The surface this binder covers is rich in arginine and made mostly of loops and helix, with a little strand alongside. It belongs to a YafO family toxin from a type II toxin-antitoxin system of Enterobacterales.

Target sequence: MSFSVSLNPDSCDRYFHAFFASHPDVPQQLAEDLLRDFELYKRYRRKPDYFGRDCRYDRPESIISSEIYHIHLDLVSSVPFNGQRIQFRQVSDTALVYTRGFFNEDAYSILAVLEPAHAMASAGNNALMRTFQHYADTFRNQN

Starting design, a helical minibinder of 65 residues: SPDEAFSQEAYSDALDEAERRGYDPDDLLLQAMRSEGLDVSEESLDRYNSDGWESFFRFIQRVLA

Here is the predicted structure of the unmutated complex.
């Protein structure tokens, strides 16, 4: 199975490109760097300094089978995550949301960049999480 | 998986408890890596942080026991 990472074609306009359009102080080059840095991280286990905690969304419980994950991003600090070494403690309120293939676990689809990530993914926003479930399941049915 | 999500919560709690007892979690990480025969290069740290967190969690549990 070959490695791949791509922007999700169903979600990227609303949840990836719109983030960068609404955050003009974030360099445009970062949008391109994210995909390359994600590949280095997942394929070669080389974590960029600004990537932090990487864990699965588990609420609502129905989303668990859709394998939706998020990586905390520190896009604002001169020293990412104040120099914290333990990845699990590297937390922020900006998140890169992704899923992985069902048939090819080395195929990844980037769903979103969320900010404020915690509020948007909270238990009170099940509609957004179900929307991501749909995007993830569509990708996983083909990959 | 549901089990993985539960284990990550327990991992967070263990890190917090170690710190509360006066351990330096960064020093514990290096100790855990050395106990497994790993060097402490940047590449080994990255791999251990991502792939080895469960082993680190078990090391912390042994320290706290």
């Amino acid at each position: 199975m070959s490695f791949s990472v791509s922007l999700n074609p169903d979600s990227c306009d609303r949840y990836f490109h719109a983030f960068f359009a609404s955050h003009p102080d974030v360099p445009q080059q970062l949008a391109e760097d994210l995909l390359r840095d994600f590949e280095l991280y997942k394929r070669y286990r080389r974590k960029p300094d600004y990537f932090g905690r990487d864990c699965r969304y588990d609420r609502p419980e129905s989303i668990i089978s859709s394998e939706i994950y998020h990586i905390h991003l520190d896009l604002v600090s001169s020293v990412p995550f104040n120099g914290q070494r333990i990845q699990f403690r590297q937390v922020s309120d900006t998140a890169l949301v992704y899923t992985r293939g069902f048939f090819n676990e080395d195929a990844y689809s980037i769903l979103a960049v969320l900010e404020p990530a915690h509020a948007m993914a909270s238990a009170g926003n099940n509609a957004l999480m179900r929307t991501f479930q749909h995007y993830a399941d569509t990708f996983r049915n083909q990959n | 998986s549901p089990d993985e999500a539960f284990s990550q919560e327990a991992y967070s709690d263990a890190l917090d408890e170690a710190e509360r007892r006066g351990y330096d979690p960064d020093d514990l990480l290096l100790q855990a890596m050395r106990s497994e025969g790993l060097d402490v290069s940047e590449e080994s740290l990255d791999r251990y942080n991502s792939d080895g967190w469960e082993s680190f969690f078990r090391f912390i549990q042994r320290v706290l026991a």

Every structure here is computed rather than measured, as is every verdict on whether a mutation helps, harms or maintains binding. Each variant makes one mutation in the best binder so far, called the reference.

Q: What does Leu45→Ile do in the binder's third helix?

A: It is computed to be highly favorable, and this variant becomes the reference. The starting design cannot be placed reliably on the target, whereas the variant docks with Ile45 against target Arg85. Isoleucine branches closer to the backbone than leucine, which may fit the arginine's hydrocarbon stem better.

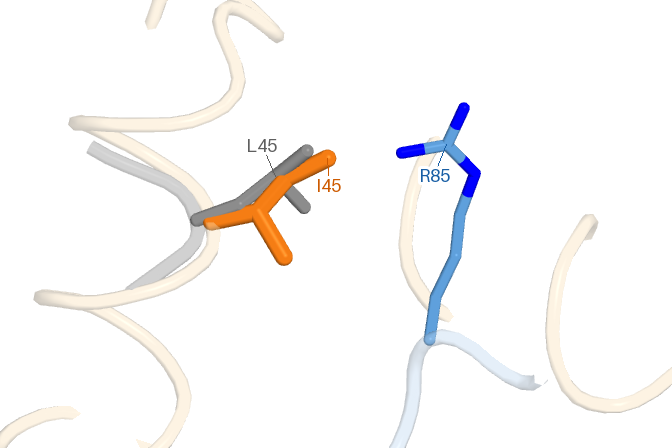
Leu45→Ile beside target Arg85, with the old side chain gray, the new one orange and the target blue. Each close-up shows one of several predicted models, with close polar atoms joined by dashes; a bond that most other predictions lack is treated as absent in the text.

Q: How does Asp26→Ile fare in the second helix?

A: The computed effect is strongly unfavorable. Asp26 lies against target Gln84 and Arg85 and hydrogen-bonds to the Arg85 backbone. Isoleucine touches target Arg85 and Ile86, but its side chain cannot make that bond. Despite some new contacts elsewhere, binder Pro25, Leu29 and Asp46 all lose interactions.

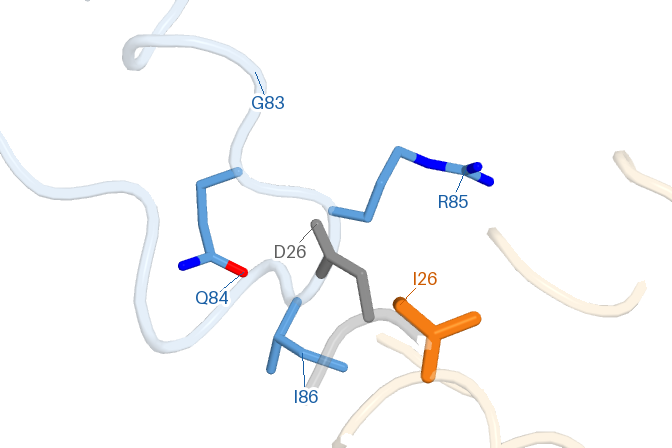
Asp26→Ile with target Gly83 through Ile86.

Q: What about Asn49→Asp in the third helix?

A: This is computed to be very unfavorable. Asn49 hydrogen-bonds to the backbone of target Arg85 and Gln87, and with aspartate no dependable binding mode emerges. The likely reason is that an amide can donate hydrogen bonds, while a carboxylate only accepts them.

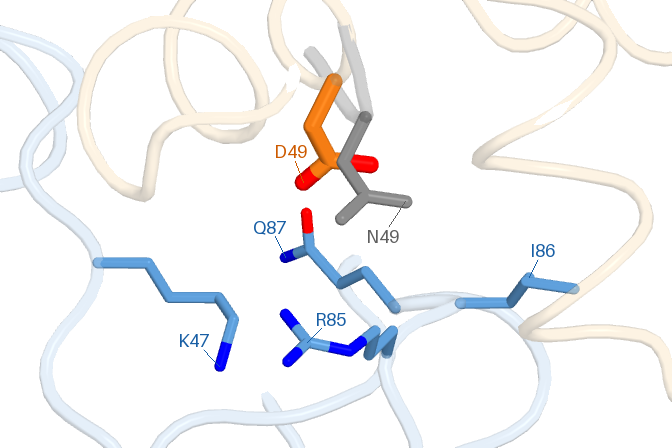
Asn49→Asp laid onto the reference pose, with target Lys47 and Arg85 through Gln87.

Q: What happens with Asp26→Asn?

A: The mutation is computed to be unfavorable. Asn26 still bonds to the backbone of target Arg85 and adds that of Gly83, but it stops resting on Gln84, and binder Pro25 leaves target Arg89. Aspartate's negative charge may matter beside this basic loop.

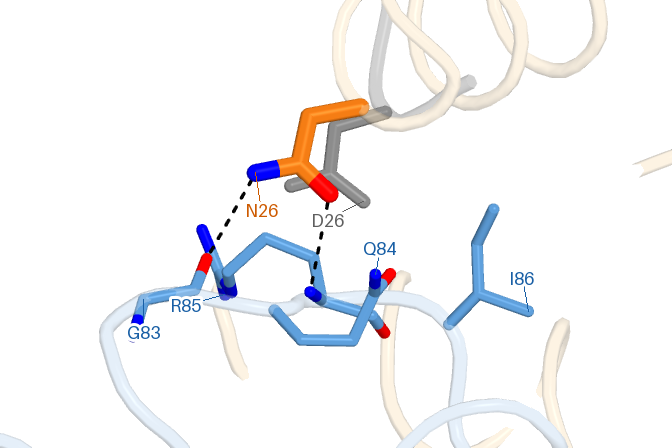
Asp26→Asn with target Gly83 through Ile86.

Q: How does Trp53→Glu play out in the third helix?

A: Computed to be favorable, it joins Ile45 in the reference. The tryptophan has no consistent target contact and the glutamate only grazes target Phe88, while binder Asp16 loses its salt bridge to target Arg89. These contacts do not explain the gain, though extra negative charge may suit so positive a surface.

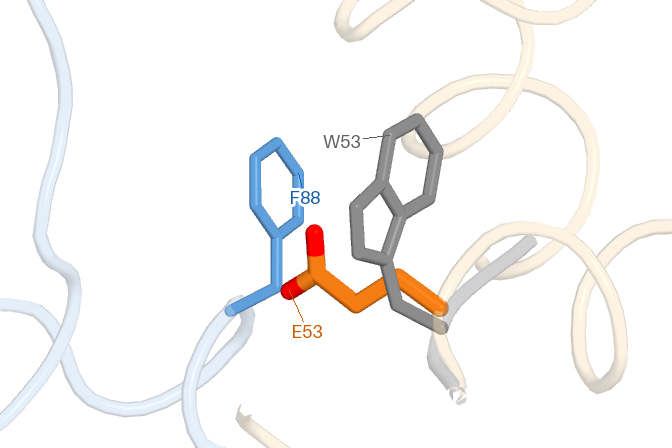
Trp53→Glu near target Phe88.

Q: And Glu19→Asn, in the first helix?

A: It comes out as highly unfavorable in the computation. Glu19 forms a salt bridge with target Arg89, and the variant has no well-defined placement. Shorter and uncharged, asparagine presumably cannot replace that anchor.

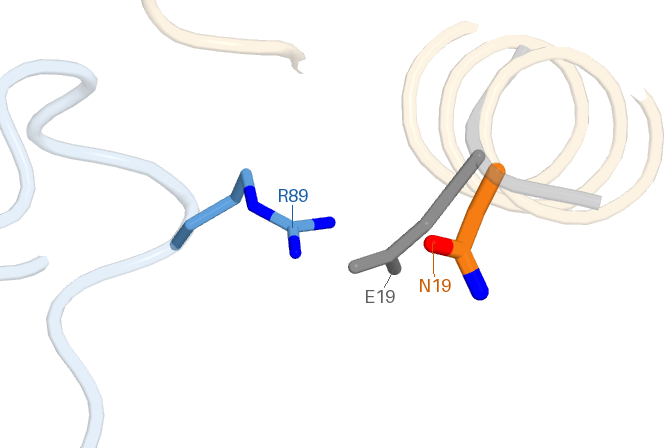
Glu19→Asn laid onto the reference pose, with target Arg89.

Q: What follows from Phe56→Val in the third helix?

A: The variant is computed to be much less favorable. The phenylalanine ring leans on target Ile86, while valine makes no lasting contact, probably for lack of reach. Binder Asp16 regains its salt bridge to target Arg89 and binder Asp26 bonds to the target's Ile86 backbone, but these do not compensate.

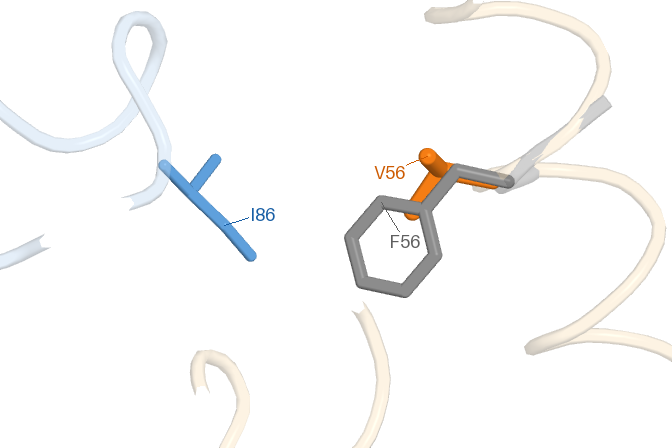
Phe56→Val near target Ile86.

Q: How does Ile45→Met compare with the reference?

A: It is computed to be unfavorable. Both side chains sit against target Arg85, so the contacts leave the difference unexplained. Flexible methionine may provide a less settled surface than compact isoleucine.

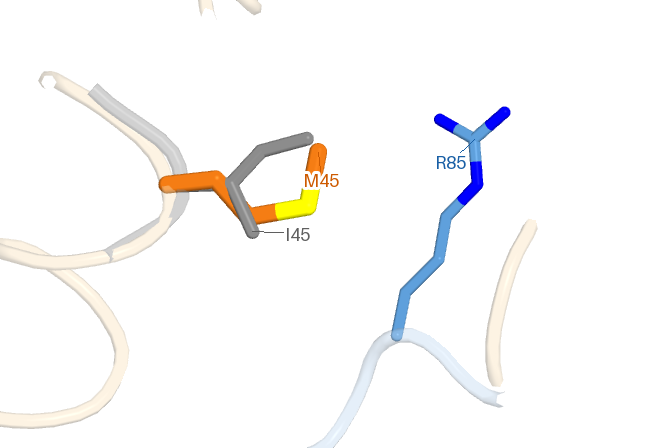
Ile45→Met beside target Arg85.

Q: What does Gln8→Glu do in the first helix?

A: Its computed effect is about neutral, and the reference keeps Gln8. Either residue nestles against target Cys55 and Phe88, suggesting that their shared shape counts for more here than charge.

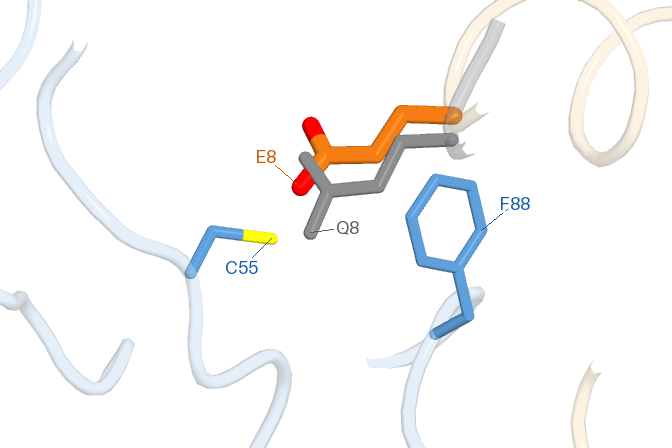
Gln8→Glu with target Cys55 and Phe88.

Q: What is the effect of Ile45→Asp?

A: It is computed to be sharply unfavorable. Isoleucine rests on target Arg85, but the aspartate variant finds no convincing docked position. Although an acid could in principle pair with arginine, this spot seems to call for nonpolar packing.

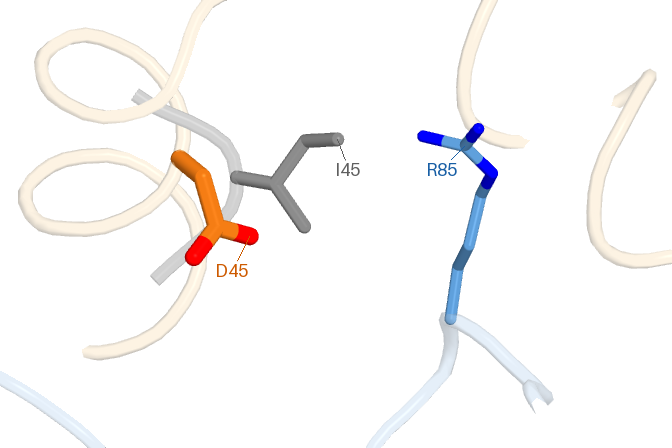
Ile45→Asp laid onto the reference pose, with target Arg85.

Q: What about Ser50→Ala in the third helix?

A: This one is computed to be favorable and is carried forward with Ile45 and Glu53. Serine and alanine both touch target Arg45, so no new contact accounts for it. Alanine's greater preference for helices may steady this part of the binder.

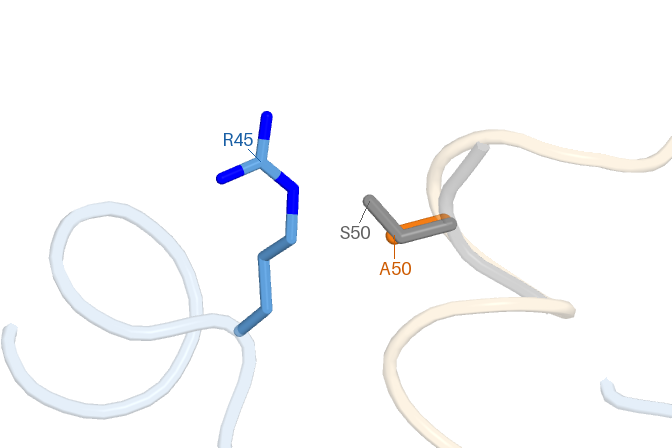
Ser50→Ala beside target Arg45.

Q: With Ala50 and Glu53 in place, how does Asn49→Asp fare?

A: Again the computed result is very unfavorable. Asn49 still bonds to the backbone of target Arg85 and Gln87 in the reference, and the variant's placement is again uncertain. This fits a need for a hydrogen-bond donor here.

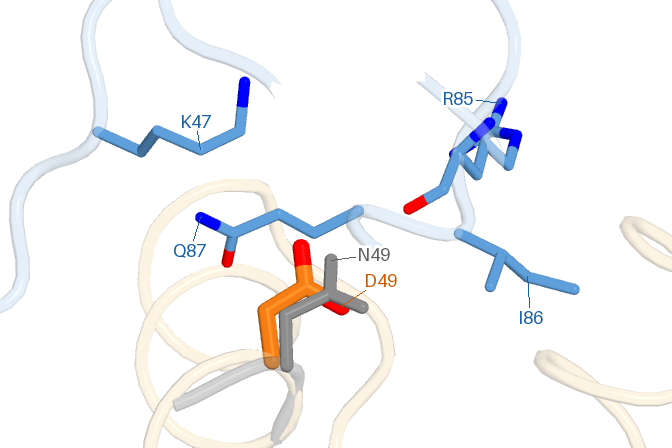
Asn49→Asp laid onto the reference pose, with target Lys47 and Arg85 through Gln87.

Q: What happens with Glu19→Tyr?

A: Tyrosine is computed to be strongly unfavorable. The mutation removes the acid that pairs with target Arg89, and no reliable complex is predicted. With both a small and a large neutral residue faring badly, charge looks like the important feature.

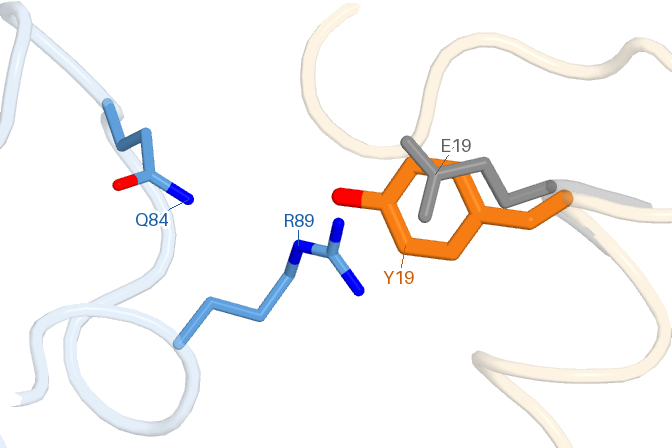
Glu19→Tyr laid onto the reference pose, with target Gln84 and Arg89.

Q: And Asp26→Tyr?

A: The computation finds it highly unfavorable. Tyr26 touches target Arg85 but lacks aspartate's backbone hydrogen bond and its contact with Gln84. Binder Leu15, Pro25 and Leu29 also come away from target Ile86, Arg89 and Arg85, respectively, as though the ring wedges the surfaces apart.

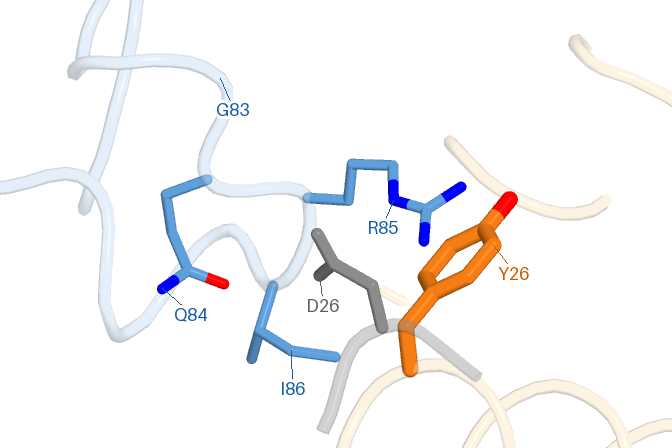
Asp26→Tyr with target Gly83 through Ile86.

Q: What does Gln8→Glu do now that the reference carries Ala50?

A: Predicted binding is again essentially unchanged, so Gln8 stays. Glutamate keeps the same contacts with target Cys55 and Phe88, and its charge brings no evident benefit.

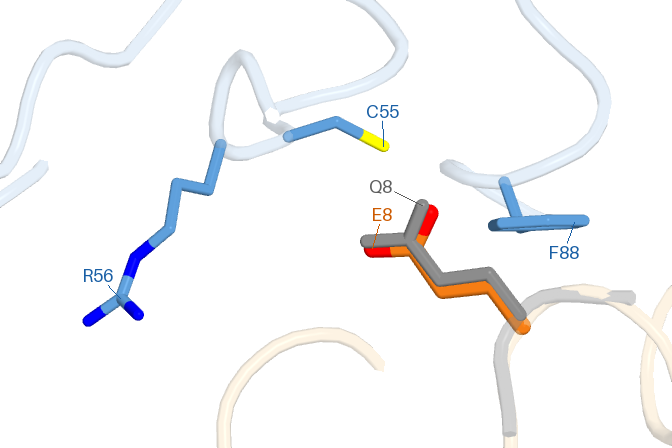
Gln8→Glu with target Cys55, Arg56 and Phe88.

Q: How does Pro25→Trp play out in the second helix?

A: It is computed to be very unfavorable. Tryptophan keeps proline's contact with target Arg89 and also reaches Ile86, but binder Glu19 loses its salt bridge to Arg89. The bulky ring may displace that arginine, costing more than the added packing returns.

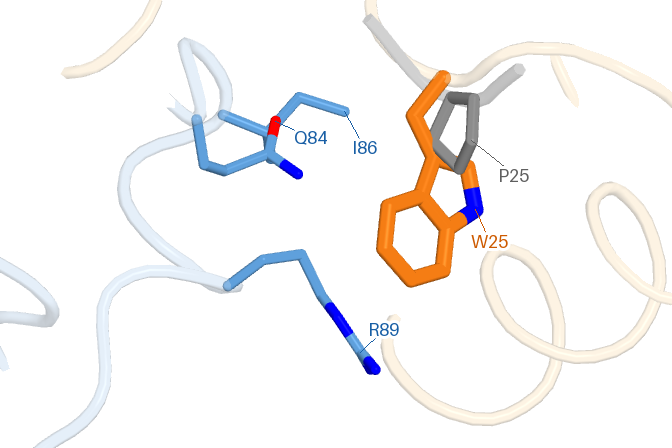
Pro25→Trp with target Gln84, Ile86 and Arg89.

Q: What comes of Ile45→Phe?

A: The variant is computed to be far less favorable. In this reference Ile45 only brushes target Arg85, and phenylalanine presses on it more fully. However, binder Asp26 loses its hydrogen bond to that arginine, Leu29 loses contact with it, and Pro25 separates from target Arg89. The larger side chain appears to upset its neighbors' fit.

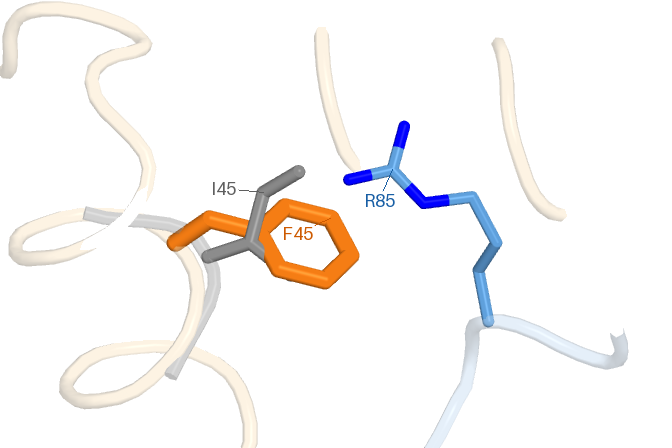
Ile45→Phe beside target Arg85.

The best design of the series combines Leu45→Ile, Trp53→Glu and Ser50→Ala. It is computed to be far more favorable than the start, and its interface is predicted with confidence.

Final sequence: SPDEAFSQEAYSDALDEAERRGYDPDDLLLQAMRSEGLDVSEESIDRYNADGEESFFRFIQRVLA

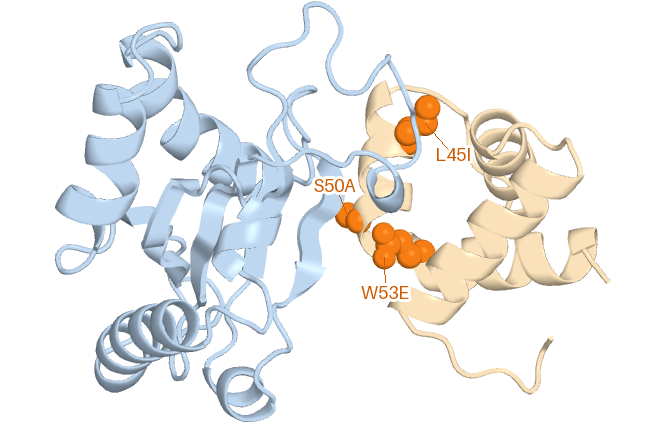
The final complex, with the target pale blue, the binder pale orange and the side chains that differ from the start as orange spheres.

The predictions favor a binder that grips the target from Gln84 to Arg89 with well-matched polar groups. That means an acid at binder position 19 for target Arg89, aspartate at 26 for the Arg85 backbone, and asparagine at 49 for the backbone of Arg85 and Gln87.

Around these, they favor nonpolar side chains of suitable size: isoleucine at 45 beside target Arg85, compact proline at 25 against target Arg89, and a large ring at 56 to join binder Leu15 and Leu29 on target Ile86. Alanine is preferred to serine at 50, where neighboring binder Asp51 forms a salt bridge with target Arg45, and glutamate is preferred to tryptophan at 53. Position 8, which covers target Phe88 along with binder Tyr11 and Ser12, accepts glutamine or glutamate.

The predictions argue against neutralizing binder Glu19 or Asp26, shrinking Phe56, or putting bulky rings at 25, 26 or 45. They also argue against adding acids indiscriminately: despite the target's many arginines, aspartate at binder position 45 or 49 is computed to be highly unfavorable.